# Designing a minibinder against a bacterial lipocalin-like protein

The target was a bacterial lipocalin-like domain-containing protein.

Target sequence: MNQASIQGSWTHSFEEDQGDVQVYRPTHSFAFPPARGRDTLEFGEGGELIKQVPGPDDRPRSLRGNWTALGMNRFRLEGTMDAPGQVIEVVEQTTSVLKIRKI

Starting binder sequence: GRSYDVESLSADELLRLAERYGLDAAEVLRAFYRHYPSPSSYDDDDFKYFVMFRIIAALGSRDALEAAYESSGLSGAEVYRRFARRVLRELLR

Predicted starting complex, target first:
Amino acid sequence: MNQASIQGSWTHSFEEDQGDVQVYRPTHSFAFPPARGRDTLEFGEGGELIKQVPGPDDRPRSLRGNWTALGMNRFRLEGTMDAPGQVIEVVEQTTSVLKIRKI
Amino acid sequence: GRSYDVESLSADELLRLAERYGLDAAEVLRAFYRHYPSPSSYDDDDFKYFVMFRIIAALGSRDALEAAYESSGLSGAEVYRRFARRVLRELLR
Repeated sequence: MNQASIQGSWTHSFEEDQGDVQVYRPTHSFAFPPARGRDTLEFGEGGELIKQVPGPDDRPRSLRGNWTALGMNRFRLEGTMDAPGQVIEVVEQTTSVLKIRKI
Repeated sequence: GRSYDVESLSADELLRLAERYGLDAAEVLRAFYRHYPSPSSYDDDDFKYFVMFRIIAALGSRDALEAAYESSGLSGAEVYRRFARRVLRELLR
């Protein structure tokens, strides 16, 4: 059974978070409710990671880093404002949802 | 009549509605405060939209919402507001 690629732009649907699992939805094809701001993770084809976060004046800020597949649904994310070398586990992925857990 | 915009309902009304459709209000509140940890980081409308999204999910209506978004040419927030108002009208009539 093929795993879907995590490549693409995913925006935090924090309304769906449960426990330590964070839910992301496709940035351009999901009807996000109004909110003060949302994190967006873009997983690029060559391992580029772009994280967009709300800035102090609600202006988005882009942080650039890298992502690396570690196997077994795990990925290392580097160069963002999170802890250095953060590993995530993909709990579920379809074309419409990306659920992750920080480990 | 009554306005069925999400902002026009009280937070208590939306929580009672969520409980009617099987959501645990305490869990909804904990999830909300995990994202908005201090009172200065949100307003009443932030909470109302959060709860309403959970209600729409509990009803199984998100596919219909997303289909409306794909066909509309409107922003996701505007489609969401219109869809949520229609859902509330049906649930509260």

All structures and binding outcomes here were computed rather than measured.

## The target's loop from Ser29 to Arg36

The first step modeled Y42W, which appeared to leave predicted binding about the same. Tyr42, in a binder loop, only grazed the target's Arg36, and tryptophan did likewise. The larger ring seemingly found no extra surface to cover, and the starting design remained the parent sequence.

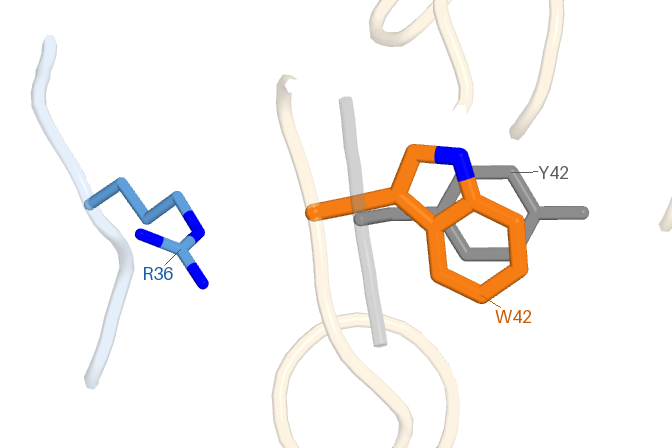
Y42W beside target Arg36, with the old side chain in gray, the new one in orange and target residues in blue. Throughout, dashed lines are the polar contacts of just the one model drawn; some don't hold up in repeat predictions, and the text doesn't count them.

With the binder acquiring Y80E, the complex was predicted to be less stable. Tyr80 on helix 5 lay against the target's Pro33 and Pro34, whereas glutamate reached only Pro33. Contacts shifted elsewhere too, including the loss of binder Leu65's packing against target Ala31. Aromatic rings stack well on prolines, so a charged group was probably a poor substitute. Tyrosine stayed.

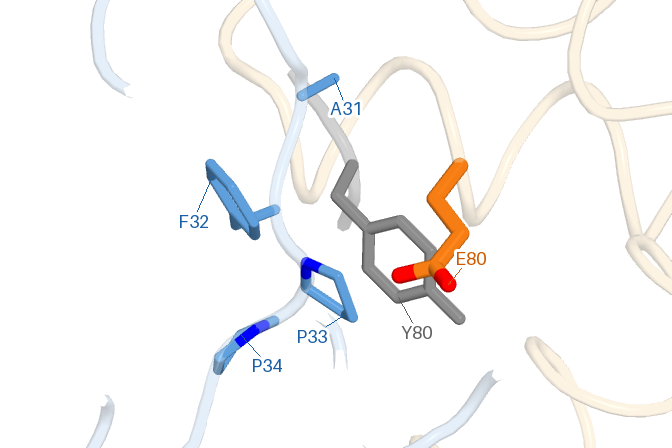
Y80E with target Ala31, Phe32, Pro33 and Pro34.

Carrying Y69K, the binder formed a modeled interaction that roughly matched that of the parent sequence. At this helix 4 position, both tyrosine and lysine rested on the target's Ser29, Phe30 and Ala31. Lysine's hydrocarbon stem may have stood in for the ring, but the substitution was not kept.

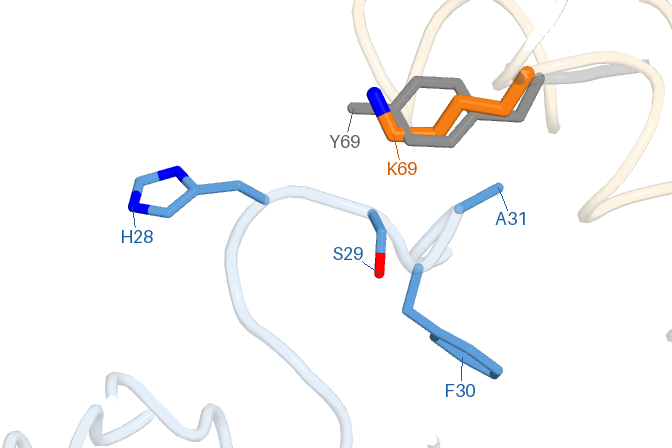
Y69K with target His28, Ser29, Phe30 and Ala31.

A quick pass on L65F suggested that it hurt predicted binding. Phenylalanine on helix 4 touched the target's Ala31 just as leucine had, but the binder's neighboring Glu66 lost its hydrogen bond to the Ala31 backbone. The extra bulk may have disturbed the local fit, and Leu65 was retained.

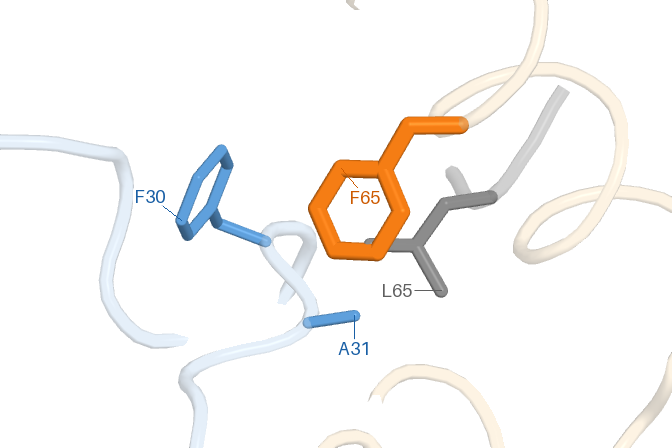
L65F with target Phe30 and Ala31.

## The target's Phe14 to Asp17 stretch and the neighboring loop

When R54D was made, binding was expected to be far poorer. Arg54 on helix 3 had hydrogen-bonded to the backbone of the target's Glu15 and Asp17; the variant could not be placed reliably on the target. Aspartate is short, cannot donate those bonds and would bring negative charge to an acidic stretch, any of which could explain the loss. The substitution was dropped.

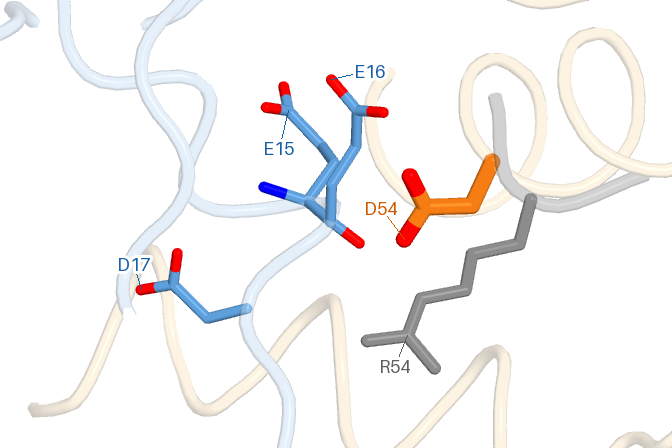
R54D laid onto the earlier design's pose, with target Glu15, Glu16 and Asp17.

With E66Y installed, the design was computed to be an inferior binder. Glu66 on helix 4 had contacted the target's Phe30 and Ala31 and hydrogen-bonded to the latter's backbone. Tyrosine kept only Phe30, so it apparently gave up contacts without finding replacements. The parent sequence stood.

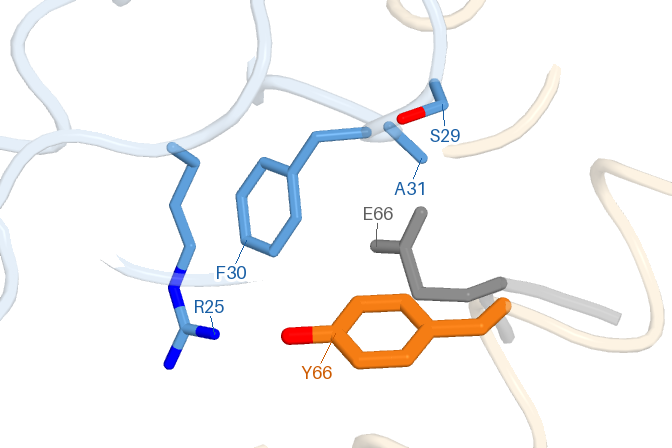
E66Y with target Arg25, Ser29, Phe30 and Ala31.

The next step modeled H35Q, E66A and G76P together, and predicted binding appeared little affected. Gln35 on helix 2 lay against the target's Phe14, as histidine had. Ala66 lost glutamate's contacts and merely brushed target Ser29. On helix 5, Pro76 settled against target Ala31, which glycine had scarcely reached, while Ala77 left target Pro34. Gains and losses may have cancelled, and the Glu66 hydrogen bond looked dispensable in this setting. None of the three was carried forward.

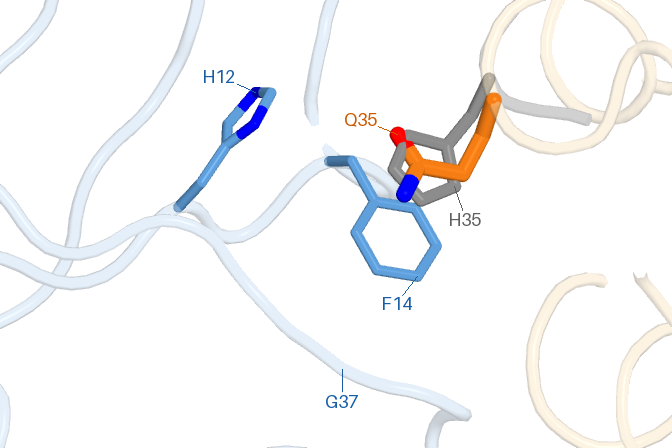
H35Q with target His12, Phe14 and Gly37.

Once the binder acquired H35W, F53K and Y80M, the modeled complex was far less stable. No dependable arrangement emerged, leaving only the old contacts to interpret: His35 on the target's Phe14, Tyr80 on its Pro33 and Pro34, and Phe53 of helix 3 across its Glu15, Glu16, Phe30 and Pro33. Replacing a ring that bridged two target segments with lysine was plausibly costly, but no substitution was isolated. All were discarded.

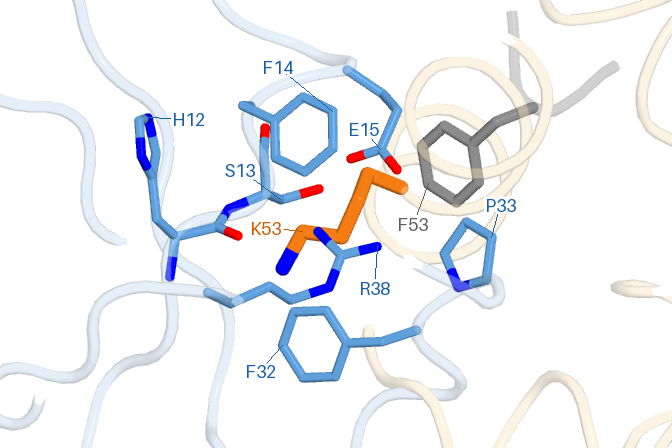
F53K laid onto the earlier design's pose, with target residues including Phe14, Glu15, Phe32 and Pro33.

Carrying Y49Q, the binder had a weaker predicted interaction than the parent sequence. Glutamine on helix 3 still met the target's Pro34, as tyrosine had, but binder Glu66 lost its hydrogen bond to target Ala31. A flexible amide probably covered the proline less well than a flat ring, and Tyr49 stayed.

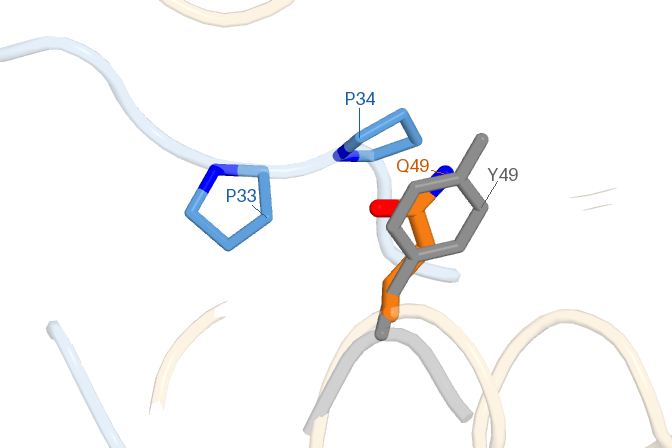
Y49Q with target Pro33 and Pro34.

A quick pass on F50K, E66H and A77M indicated that they hurt predicted binding badly. Phe50 on helix 3 had covered the target's Phe14 and Glu15, Glu66 its Phe30 and Ala31, and Ala77 its Pro34. The variant had no trustworthy placement, so lost aromatic packing and crowding near the proline were only possible explanations, and their effects could not be separated. The set was rejected.

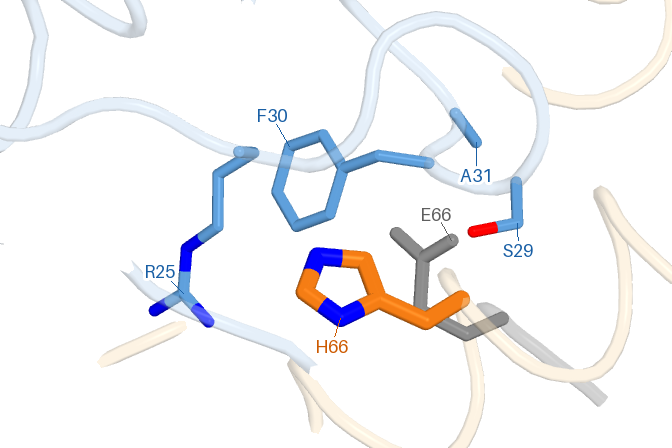
E66H laid onto the earlier design's pose, with target Arg25, Ser29, Phe30 and Ala31.

## Around the target's Arg36 and Phe30

When S41M was made, binding was expected to be better. Ser41, in a binder loop, had made a backbone hydrogen bond with the target's Arg36, which methionine only skimmed, so the local contacts did not explain the gain. Farther away, Arg62 on helix 4 came to rest on target Phe30, losing a salt bridge with Glu16 but also escaping the like charge of Arg25. That rearrangement may have helped. S41M joined the parent sequence.

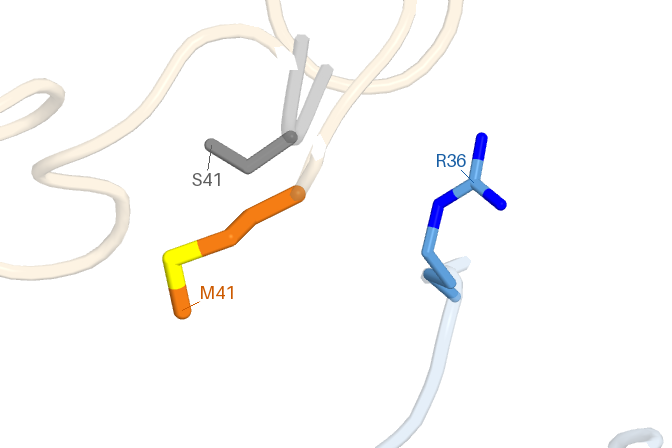
S41M beside target Arg36.

With Y69R installed on this new background, the design was predicted to be an inferior binder. Arginine kept tyrosine's packing partners and added hydrogen bonds to the backbone of target His28 and Phe30. However, binder Glu66 lost its bond to target Ala31, and binder Arg62 returned to the target's Glu16 and Arg25. Those shifts may have outweighed the new bonds, and the variant was set aside.

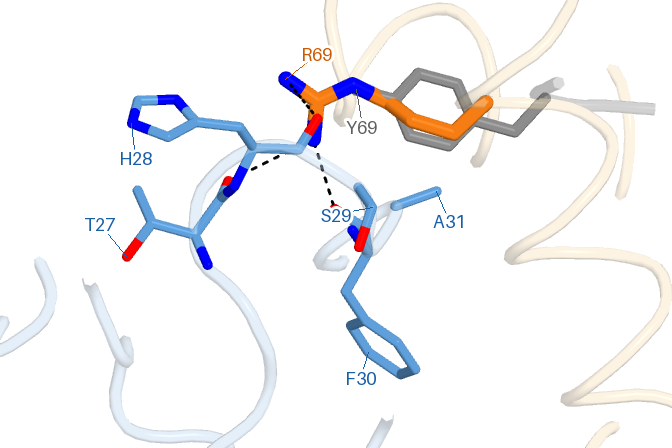
Y69R with target Thr27, His28, Ser29, Phe30 and Ala31.

Modeled next were M41A, F53Y and E66K, which appeared to impair predicted binding severely. Ala41, like methionine, hardly reached the target's Arg36. Tyr53 retained target Glu15, Glu16 and Pro33 but lost Phe30, while Lys66 left Phe30 and Ala31 for a glancing contact with Ser96. Binder Arg62 also came off Phe30. Uncovering that target ring from several sides was a plausible cause, though no single substitution could be blamed. None was kept.

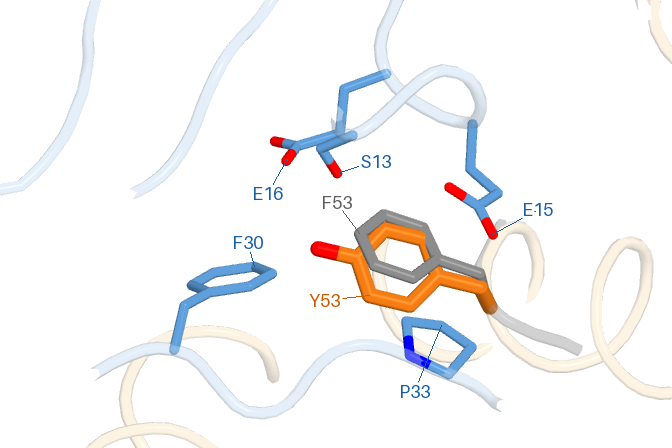
F53Y with target Ser13, Glu15, Glu16, Phe30 and Pro33.

## Binder helices 4 and 5

With the binder acquiring Y80I, the computed complex was less stable. In the parent sequence, Tyr80 now lay against target Pro33 alone, and isoleucine added Ala31 and Phe32. Touching more residues did not help, perhaps because a branched side chain fitted the proline less well than a flat ring. The substitution was dropped.

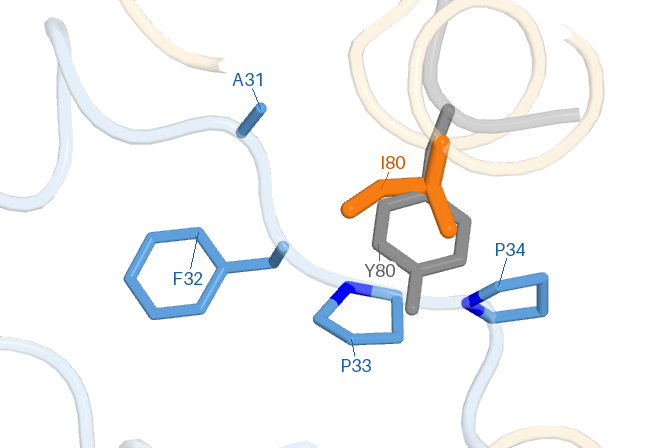
Y80I with target Ala31, Phe32, Pro33 and Pro34.

Carrying Y80F, the binder formed a stronger predicted interaction than the parent sequence. The ring stayed on the target's Pro33, and new hydrogen bonds appeared elsewhere, from binder Tyr36 to the backbone of target Arg36 and between the backbones of binder Ala77 and target Phe32. Together with the glutamate and isoleucine results, this suggested that the site suited an aromatic ring, preferably without a hydroxyl. Y80F was carried forward alongside S41M.

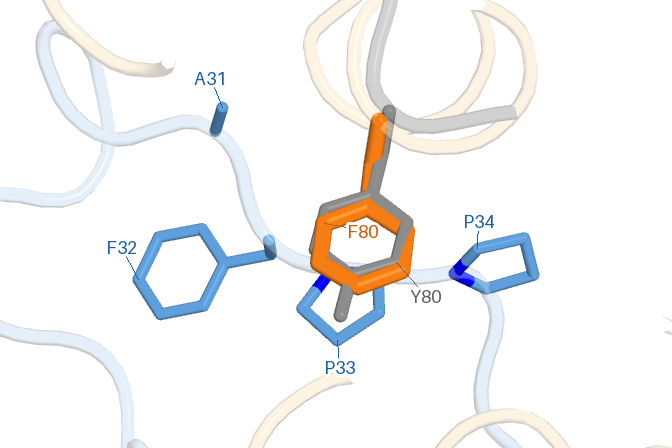
Y80F with target Ala31, Phe32, Pro33 and Pro34.

A quick pass on R62L, E66M and Y69R suggested that they helped predicted binding. Leu62 made only light contact with the target, giving up arginine's packing on Phe30 but removing a positive charge near Arg25. Met66 traded glutamate's hold on target Ala31 for broad contact with Pro26, Ser29, Phe30 and Ser96. Arg69 lay along Ser29 and Ala31, as tyrosine had, and hydrogen-bonded to the Phe30 backbone.

Elsewhere, binder His35 gained contact with target Gly37 and a bond to the Arg36 backbone, binder Asp46 exchanged its bond to that backbone for a salt bridge with Arg36, and binder Ala77 lost its bond to target Phe32. Since Y69R alone had been unfavorable, its companions either changed its effect or outweighed it. All three were kept.

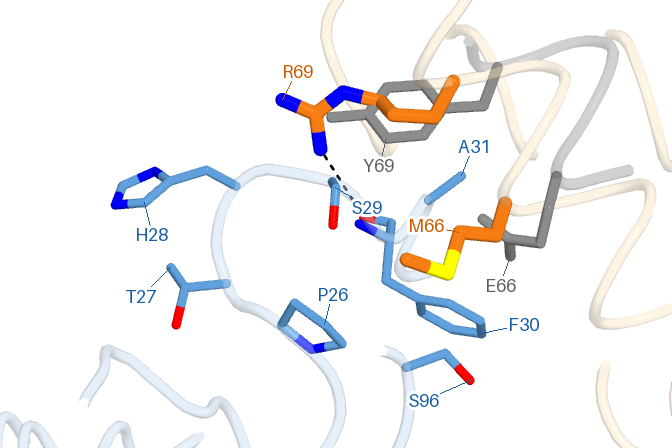
Y69R and E66M with target Pro26 through Ala31 and Ser96.

## The interface as a whole

The best design combined S41M, R62L, E66M, Y69R and Y80F, and it was predicted to bind far better than the start.

Final binder sequence: GRSYDVESLSADELLRLAERYGLDAAEVLRAFYRHYPSPSMYDDDDFKYFVMFRIIAALGSLDALMAARESSGLSGAEVFRRFARRVLRELLR

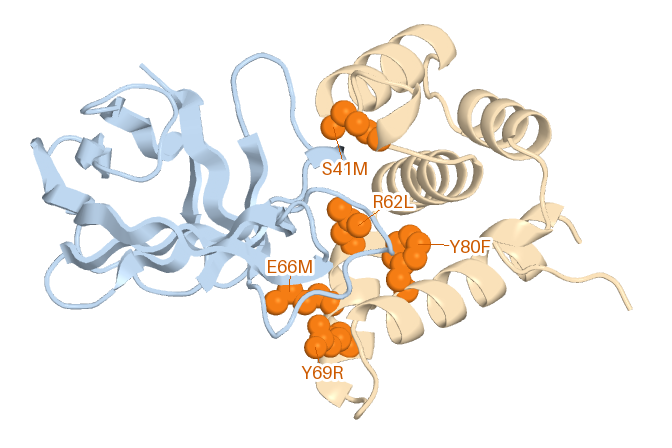
The final complex, with the target in pale blue, the binder in pale orange and side chains that differ from the start as orange spheres.

The predictions favored an aromatic center on the binder: Tyr49 and Phe80 at the target's Pro33 and Pro34 pair, Phe50 on its Phe14, and Phe53 bridging its acidic stretch and Phe30. Single substitutions supported the rings at 49 and 80, whereas 50 and 53 were changed only in combinations. Beside this center, arginine was strongly preferred to aspartate at 54, where it donated a hydrogen bond to the target's Glu15 backbone.

On helix 4, the models favored leucine over phenylalanine at 65, and Leu62, Met66 and Arg69 as a set around the target's Phe30. The target's Arg36 was held by hydrogen bonds from binder His35 and Tyr36 and salt bridges from Asp43 and Asp46, with methionine preferred to serine nearby at 41.

The changes to avoid, according to the predictions, were an acid at 54, a polar or branched replacement for the ring at 80, glutamine at 49, tyrosine at 66, arginine at 69 on its own, and combinations that put lysine into the aromatic center or uncovered the target's Phe30.